The target is a MaoC/PaaZ C-terminal domain-containing protein from Actinomycetes: MTHGATGLGSYEAWAELQAGTVLPSVTLEVTEQTVILVPVSTWDLFPGHHSPAYARSQGQPDMYLNTIALQGFVDRAITDHLGPDAWVRRRKIAMVDSVYPGDEIRGTATILAVRRGGESVEVDATVEVSTDRGVAVRAESTTHRYRSQ

The starting binder is an antibody Fv: VH: DVQLQESGPSLVKPSQTLSLTCSVTGDSIADDENSWIRKFPGNRLEYMGYVDPDGDTGYNPSLKSRISITRDTSKNQYYLDLNSVTTEDTATYYCANDRNEYWGQGTLVTVSA VL: DIVLTQSPATLSVTPGNSVSLSCRASQSVEYALHWYQQKSHESPRLLIKFASMSGSGIPSRFSGSGSGTDFTLSINSVETEDFGMYFCQQSADYHLTFGGGTKLEIK

Predicted complex (target, then binder):
Amino acid sequence: MTHGATGLGSYEAWAELQAGTVLPSVTLEVTEQTVILVPVSTWDLFPGHHSPAYARSQGQPDMYLNTIALQGFVDRAITDHLGPDAWVRRRKIAMVDSVYPGDEIRGTATILAVRRGGESVEVDATVEVSTDRGVAVRAESTTHRYRSQ
Amino acid sequence: DVQLQESGPSLVKPSQTLSLTCSVTGDSIADDENSWIRKFPGNRLEYMGYVDPDGDTGYNPSLKSRISITRDTSKNQYYLDLNSVTTEDTATYYCANDRNEYWGQGTLVTVSA
Amino acid sequence: DIVLTQSPATLSVTPGNSVSLSCRASQSVEYALHWYQQKSHESPRLLIKFASMSGSGIPSRFSGSGSGTDFTLSINSVETEDFGMYFCQQSADYHLTFGGGTKLEIK
């Protein structure tokens, strides 16, 4: 269900967000299938994302999620709570550690600023993605929503 | 590494249009907010405006009637046009992107008869 | 326009000592306050974003604090390469504005 725990689906609720708010975490269990599907469907054929043997030859313990998959999860940390009418205008992501099959990742967004226009609201947030080993991704996100129909 | 470089005339006559180019390497301007900032004599910085990934622009209200910021994503360049300049437009002009994380080296433009 | 007032205008310090630079906004900018350094003959360099988050590659002696209208940039144990201009900038409004700057100079 896309109705978030915060109830922030309306434009008015979005416009009332406050800096400092920490959104409820989202989680995802990462499987071998999770790791493979995004690079194959996006023509990212780097073997580190689908060959455990290759990844191990390069010093990784296993094949690992690619950047595009983690970008999507970062966006979920915002959109699962702010609703489907939000769109991500800017994303800056820093990979801190790799994510492997068997990991559970947790994404947590913190609101930094809300810019309110007459027809739109723009929200700046940070997102941290973590595993049981610590932070895997740090991101900055800017999302935008128009007052519309 | 992302690098930005301003280019254009260093001397412009009053009433003419000041036109500058920012050339970007190391990253695509198509995914970024690209801006122009200027520094006046006396160390005052003024944000001039931006063009965003959707091609939408936002301009400093004091410049809105005479400024245009455009881009060519195939050349990875973006541009500043400032119409009807006066001597008060003498400044060092900087291009910047990624929410002003990366800046060009700046180019001094003097407006003088 | 959101006006940012920086103080002091000039701050003289002996290397090794710590300093604090102030930026006050004419209305709340929440956390959307950023700090830049500009040394002579160089471009501005982002030091701190969103009041307290370090920019890329910025030494740990630089830190920021504050929210709303009152913000501080702190430099612990000033080094000789730190002398120059410091500017604050807000992004709470679509019309971004800068402060007038603080000059950090050797005492």
């Amino acid at each position: 269900m896309t109705h978030g725990a915060t109830g922030l689906g309306s434009y008015e609720a979005w416009a009332e967000l406050q800096a400092g708010t920490v959104l409820p975490s989202v989680t995802l269990e990462v499987t071998e299938q999770t790791v493979i599907l995004v690079p194959v469907s996006t023509w990212d054929l780097f073997p580190g994302h689908h060959s455990p043997a290759y990844a191990r030859s390069q010093g990784q313990p296993d094949m690992y999620l690619n950047t595009i998959a983690l970008q999507g999860f970062v966006d979920r940390a915002i959109t699962d709570h702010l609703g489907p009418d939000a769109w991500v205008r800017r994303r800056k992501i820093a990979m801190v550690d790799s994510v492997y099959p068997g990991d559970e990742i947790r994404g947590t967004a913190t609101i930094l600023a809300v810019r309110r226009g007459g027809e739109s609201v723009e929200v700046d947030a940070t997102v941290e993605v973590s595993t049981d080993r610590g932070v895997a991704v740090r991101a900055e996100s800017t999302t935008h929503r128009y007052r519309s129909q | 590494d992302v690098q930005l470089q301003e280019s254009g005339p260093s001397l412009v006559k009053p009433s003419q249009t000041l036109s500058l180019t920012c050339s970007v390497t190391g990253d695509s301007i198509a995914d970024d907010e690209n801006s122009w900032i200027r520094k006046f004599p006396g160390n005052r910085l003024e944000y001039m405006g931006y063009v965003d990934p959707d091609g939408d622009t936002g301009y400093n209200p004091s410049l809105k009637s005479r400024i245009s910021i455009t881009r060519d994503t195939s050349k990875n360049q973006y541009y500043l046009d400032l119409n009807s300049v006066t001597t008060e437009d003498t400044a060092t002009y900087y291009c910047a992107n990624d929410r002003n994380e990366y800046w060009g080296q700046g180019t001094l433009v003097t407006v003088s008869a | 326009d959101i006006v940012l007032t920086q103080s002091p205008a000039t701050l003289s310090v002996t290397p090794g000592n710590s300093v604090s630079l102030s930026c006050r906004a004419s209305q709340s900018v929440e956390y959307a306050l950023h700090w830049y350094q500009q040394k002579s003959h160089e471009s501005p360099r982002l030091l701190i974003k969103f009041a307290s988050m370090s920019g890329s590659g910025i030494p740990s002696r630089f830190s920021g604090s504050g929210s709303g209208t009152d913000f501080t940039l702190s430099i612990n144990s000033v080094e000789t390469e730190d002398f120059g201009m410091y500017f604050c900038q807000q992004s709470a409004d679509y019309h971004l504005t800068f402060g007038g700057g603080t000059k950090l100079e050797i005492k």

The site lies mostly on target strands, with basic side chains (Arg89, Arg90, Lys92, Arg115), acidic ones (Glu122, Asp124, Glu140) and nonpolar ones (Trp87, Leu112, Ala113). Binder residues carry H: for the heavy chain or L: for the light, numbered sequentially along each chain; unprefixed residues are the target's. All structures and statements about binding come from prediction, not measurement. The starting design, our first running best, has no reliable pose on the target.

Step 1. What do L:A32H, L:F50L and L:A92I do? The old residues have no defined contacts.

Result: Predicted affinity falls. The variant also lacks a reliable pose, so contacts offer no explanation.

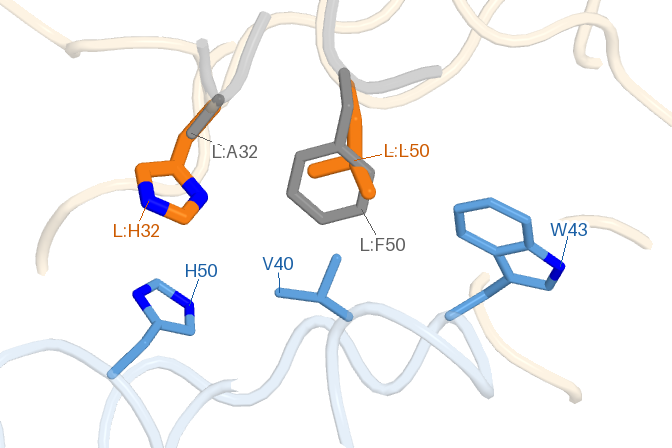
L:F50L and L:A32H near Val40, Trp43 and His50, with the old binder overlaid on the new pose; old side chains are gray, new ones orange and target residues blue. In every panel, a dashed line is a polar contact in that particular model; the text counts only contacts that most of the models share.

Step 2. What about H:R99I and L:S91D, which remove a positive charge and add a negative one in the CDR3 loops?

Result: The pair is expected to hurt. The placement remains uncertain, and the starting design stays.

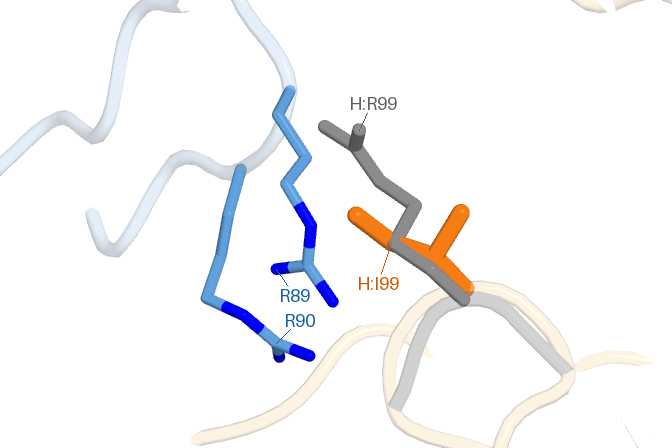
H:R99I near Arg90 and Arg89, with the old binder overlaid on the new pose.

Step 3. How does the starting design respond to H:E33G and H:D52P, which remove acids from CDR-H1 and CDR-H2?

Result: The change is computed to be unfavorable, again with no trustworthy pose to interpret.

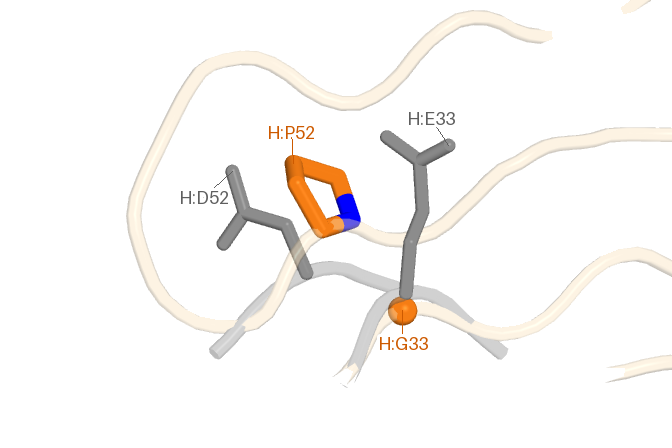
H:D52P and H:E33G, with the old binder overlaid on the new pose and no target residue close enough to draw.

Step 4. What follows from rearranging CDR charges with H:E33K, L:E30Y and L:A92E?

Result: This variant is expected to be a weaker binder. Its contacts are unresolved too, and it is dropped.

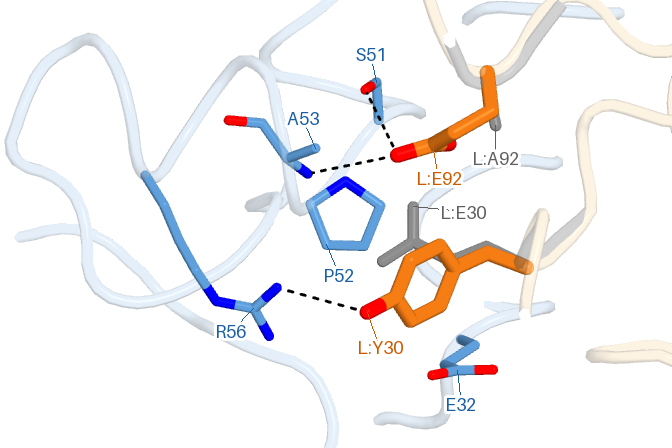
L:E30Y and L:A92E near Glu32, Ser51 and Arg56, with the old binder overlaid on the new pose.

Step 5. What happens when H:D54F and L:A92V add hydrophobic surface to CDR-H2 and CDR-L3?

Result: Predicted affinity rises sharply, giving a new running best with a defined pose. H:Phe54 lies against Arg89, while L:Val92 only grazes Val114 and Arg115. An aromatic ring suits arginine's flat charged group and may anchor the loop, though neither substitution is tested alone.

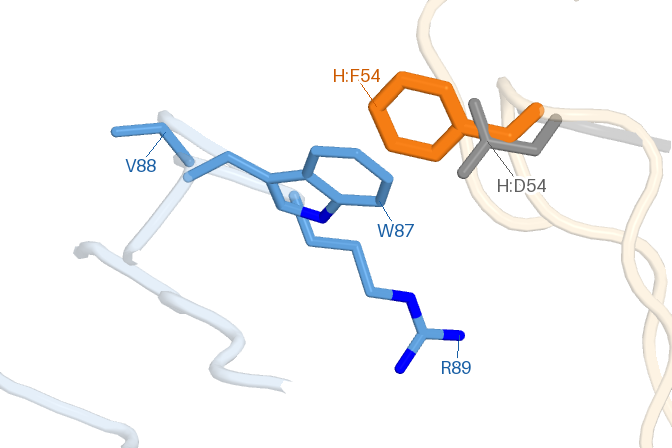
H:D54F beside Trp87, Val88 and Arg89.

Step 6. How do H:Y50W, H:P53S and H:D98E fare? H:Tyr50 and H:Pro53 brush Arg89, and H:Asp98 in CDR-H3 forms salt bridges with Arg90 and Lys92.

Result: The modelled interface deteriorates badly, and the variant is discarded. No reliable pose remains. Glutamate's extra length may misalign the salt bridges, or the other substitutions may reshape CDR-H2.

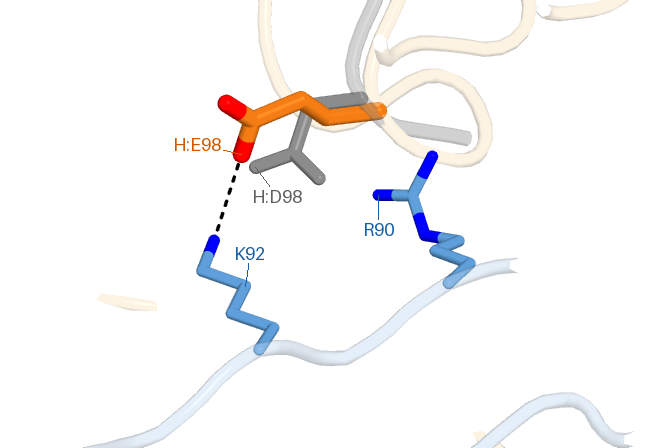
H:D98E beside Arg90 and Lys92.

Step 7. What do H:A30T, H:R99Q and L:E30Q bring? H:Ala30 has no steady contact. H:Arg99 pairs with Asp124 and hydrogen-bonds to Thr142, but sits close to Arg89, Arg90 and Arg115. L:Glu30 touches Ala19 and hydrogen-bonds to the Val114 backbone.

Result: The set is expected to help and is carried forward. H:Gln99 rests against Arg90 and hydrogen-bonds to it. L:Gln30 keeps the old contacts and adds Ala113, H:Phe54 now reaches Trp87, and H:Thr30 makes no lasting contact. Relief of repulsion among the arginines plausibly outweighs the lost salt bridge, although the gain belongs to the set as a whole.

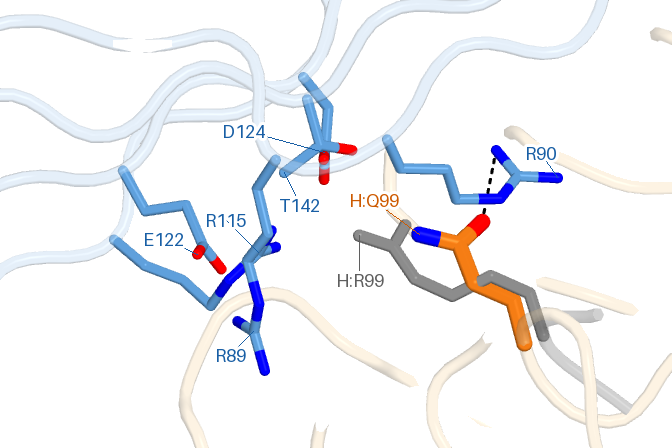
H:R99Q among Arg89, Arg90, Arg115, Asp124 and Thr142.

Step 8. What if H:Q99R, L:Q30E and L:V92A restore the starting residues? H:Gln99 engages Arg90, L:Gln30 meets Ala19, Ala113 and Val114, and L:Val92 skims Val114 and Arg115.

Result: Predicted affinity falls steeply, so the running best stands. H:Arg99 regains Asp124 and Thr142 along with its positive neighbours, and L:Glu30 touches only Ala19. The L:Tyr31 backbone bond to Leu112 and the H:Glu101 salt bridge to Lys92 disappear. This fits the repulsion argument without isolating it.

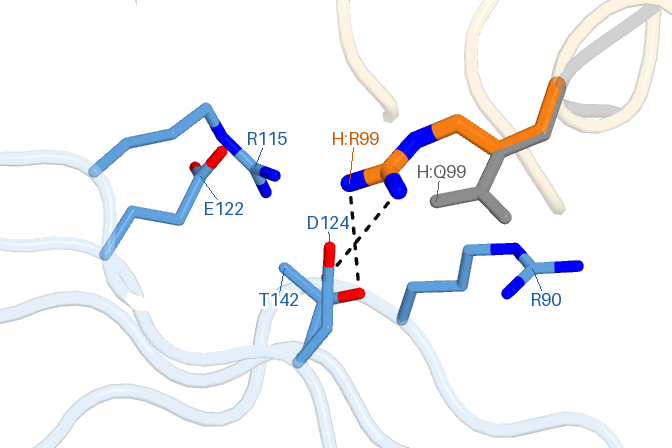
H:Q99R among Arg90, Arg115, Asp124 and Thr142.

Step 9. What is the effect of H:Y50N, L:A32Y and L:Y94H? H:Tyr50 lightly touches Arg89, L:Ala32 just reaches Leu112 and Ala113, and L:Tyr94 lies against Arg115 and Glu122.

Result: The combination is computed to be strongly unfavorable and is set aside. The binder can no longer be placed reliably. Tyrosine may be too large for the space around L:Ala32, but the other substitutions could also contribute.

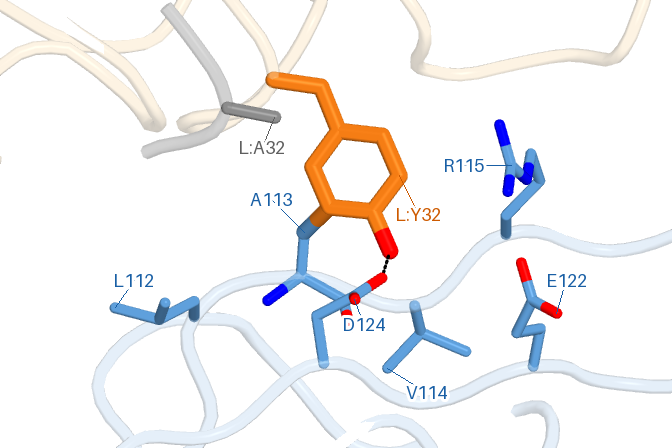
L:A32Y near Leu112, Ala113, Val114 and Arg115.

Step 10. How does CDR-L1 respond to L:Q30F, L:Y31I and L:A32M? L:Gln30 bonds to the Val114 backbone, and L:Ala32 grazes Leu112 and Ala113. L:Tyr31 covers Ala19, Gly20 and Leu112, sharing a backbone-to-backbone hydrogen bond with the last.

Result: A much weaker binder is expected, and nothing is kept. The pose becomes uncertain. Phenylalanine cannot hydrogen-bond as glutamine's side chain does, and the reshaped loop may no longer fit along the target strand.

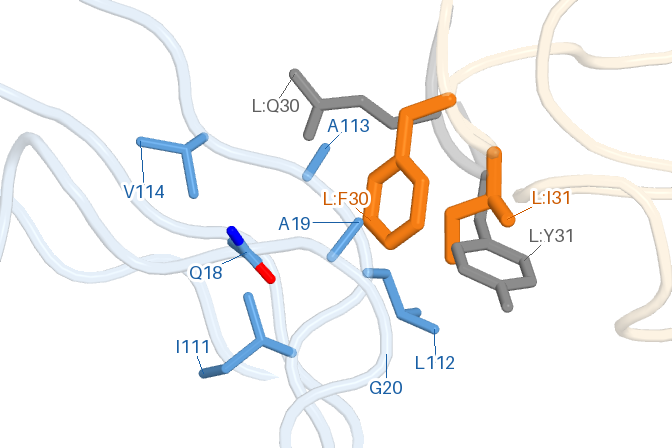
L:Q30F and L:Y31I overlaid on the earlier pose, near Ala19, Gly20, Leu112 and Val114.

Step 11. What comes of H:D31N and L:Y94F? H:Asp31 has no steady partner, while L:Tyr94 contacts Arg115 and Glu122.

Result: Predicted affinity is essentially unchanged, and the running best stays. L:Phe94 keeps those contacts and adds Arg116 and Gly117, while H:Asn31 remains unengaged. The tyrosine hydroxyl appears dispensable.

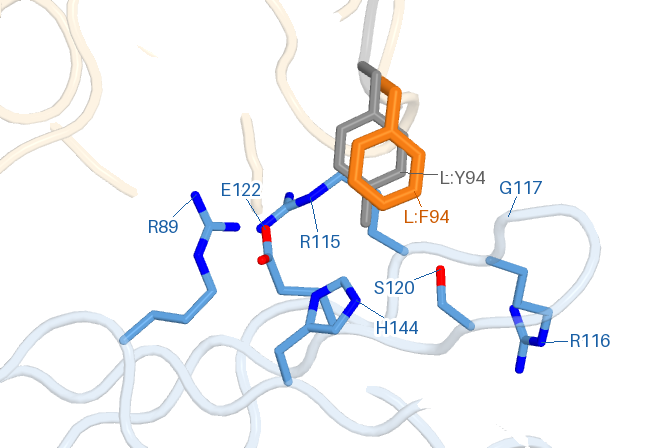
L:Y94F beside Arg115, Arg116, Gly117 and Glu122.

Step 12. What about the aromatic substitutions H:E101W and L:Q30Y? H:Glu101 forms a salt bridge with Lys92, and L:Gln30 sits against Ala19 and Ala113 while bonding to Val114.

Result: They are expected to hurt considerably and are rejected. No dependable pose is found. Loss of the charge pair, crowding in CDR-L1, or both could be responsible.

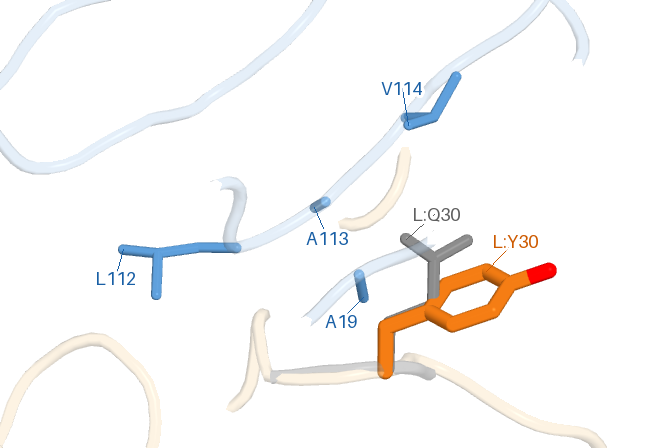
L:Q30Y overlaid on the earlier pose, near Ala19, Leu112, Ala113 and Val114.

Step 13. Where do L:Y31L and L:V92N lead? L:Tyr31 spans Ala19, Gly20 and Leu112, whereas L:Val92 has only marginal contact with Val114 and Arg115.

Result: The modelled interface deteriorates markedly, leaving the running best in place. L:Leu31 retains only Ala19 and loses the backbone bond to Leu112. L:Gln30 trades its Val114 bond for one to the Ala19 backbone, and L:Asn92 stays marginal. The tyrosine ring may be what holds this loop against the strand.

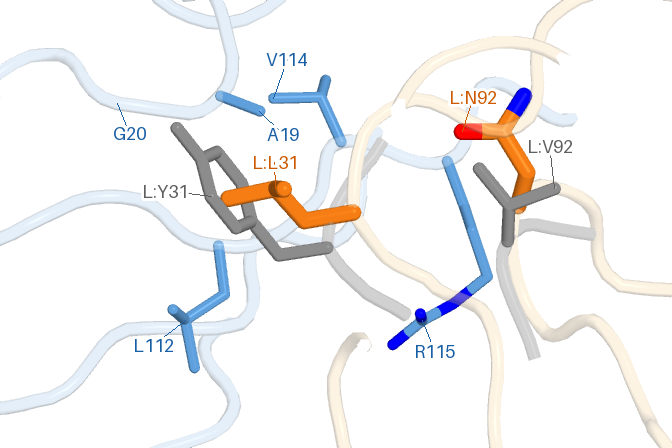
L:Y31L and L:V92N near Ala19, Gly20, Leu112, Val114 and Arg115.

Step 14. What happens when H:G58H joins H:D31N and L:Y94F? Neither H:Gly58 nor H:Asp31 has a steady contact, and L:Tyr94 rests on Arg115 and Glu122.

Result: This design is expected to be a stronger binder and becomes the running best. L:Phe94 again adds Arg116 and Gly117, and H:Asn31 brushes Arg90. H:Asp32 gains a salt bridge to Arg90 and H:Asp52 settles against Arg89, although H:Glu101 loses Lys92 and H:Glu33 nears the like-charged Glu122. Only H:G58H distinguishes this from step 11, so it makes the difference in this background. H:His58 has no steady target contact, which suggests an indirect effect, perhaps on the shape of CDR-H2.

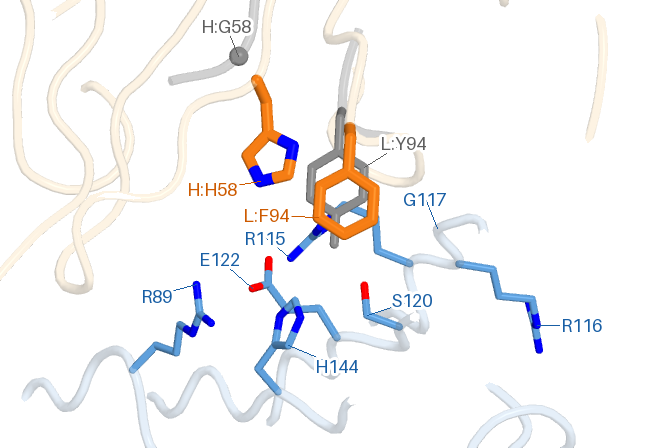
L:Y94F and H:G58H, shown with Arg89, Arg115, Arg116, Gly117 and Glu122.

Step 15. How do H:D27Y, L:A32W and L:F94T compare? H:Asp27 pairs with Lys92, L:Ala32 skims Leu112 and Ala113, and L:Phe94 covers Arg115 through Gly117 and Glu122.

Result: Predicted affinity falls a long way, and the variant has no credible pose. A lost salt bridge, a lost ring and added bulk in CDR-L1 are all possible causes.

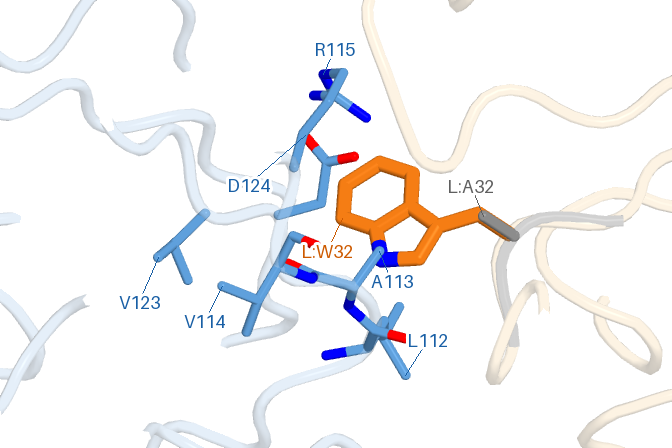
L:A32W overlaid on the earlier pose, near Leu112, Ala113, Arg115 and Asp124.

The overall best is the step 14 design, predicted to bind far more strongly than the start. It carries H:A30T, H:D31N, H:D54F, H:G58H, H:R99Q, L:E30Q, L:A92V and L:Y94F.

Its sequence is: VH: DVQLQESGPSLVKPSQTLSLTCSVTGDSITNDENSWIRKFPGNRLEYMGYVDPFGDTHYNPSLKSRISITRDTSKNQYYLDLNSVTTEDTATYYCANDQNEYWGQGTLVTVSA VL: DIVLTQSPATLSVTPGNSVSLSCRASQSVQYALHWYQQKSHESPRLLIKFASMSGSGIPSRFSGSGSGTDFTLSINSVETEDFGMYFCQQSVDFHLTFGGGTKLEIK

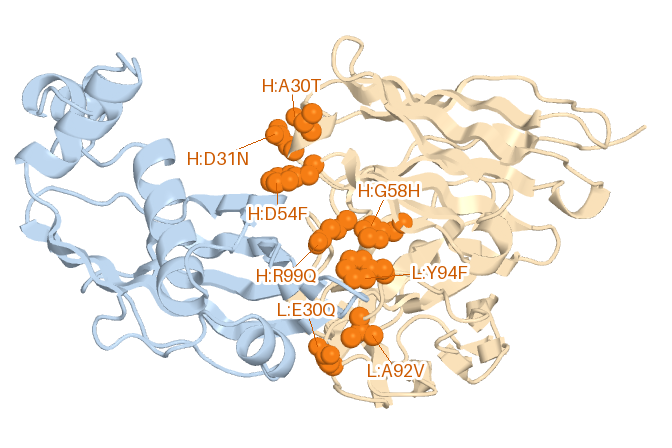
The final complex, with the target pale blue, the binder pale orange and side chains that differ from the start as orange spheres.

Against this target, the predictions favor heavy-chain acids facing the basic patch: H:Asp52 and H:Asp56 at Arg89, H:Asp32 and H:Asp98 at Arg90 and Lys92, and H:Asp27 at Lys92. They also favor aromatic H:Phe54 against Trp87 and Arg89, neutral, polar H:Gln99 beside Arg90, and H:His58 as possible indirect support. In the light chain, the preferred designs use L:Gln30 and L:Tyr31 to hydrogen-bond to the backbone at Val114 and Leu112, keep L:Ala32 small, and lay the ring of L:Phe94 or L:Tyr94 over Arg115 and Glu122.

The predictions argue against restoring H:Arg99, putting bulky residues in place of L:Gln30 or L:Ala32, removing the L:Tyr31 ring, or altering H:Asp27 or H:Asp98. Each of these cautions is inferred from substitutions made in combination.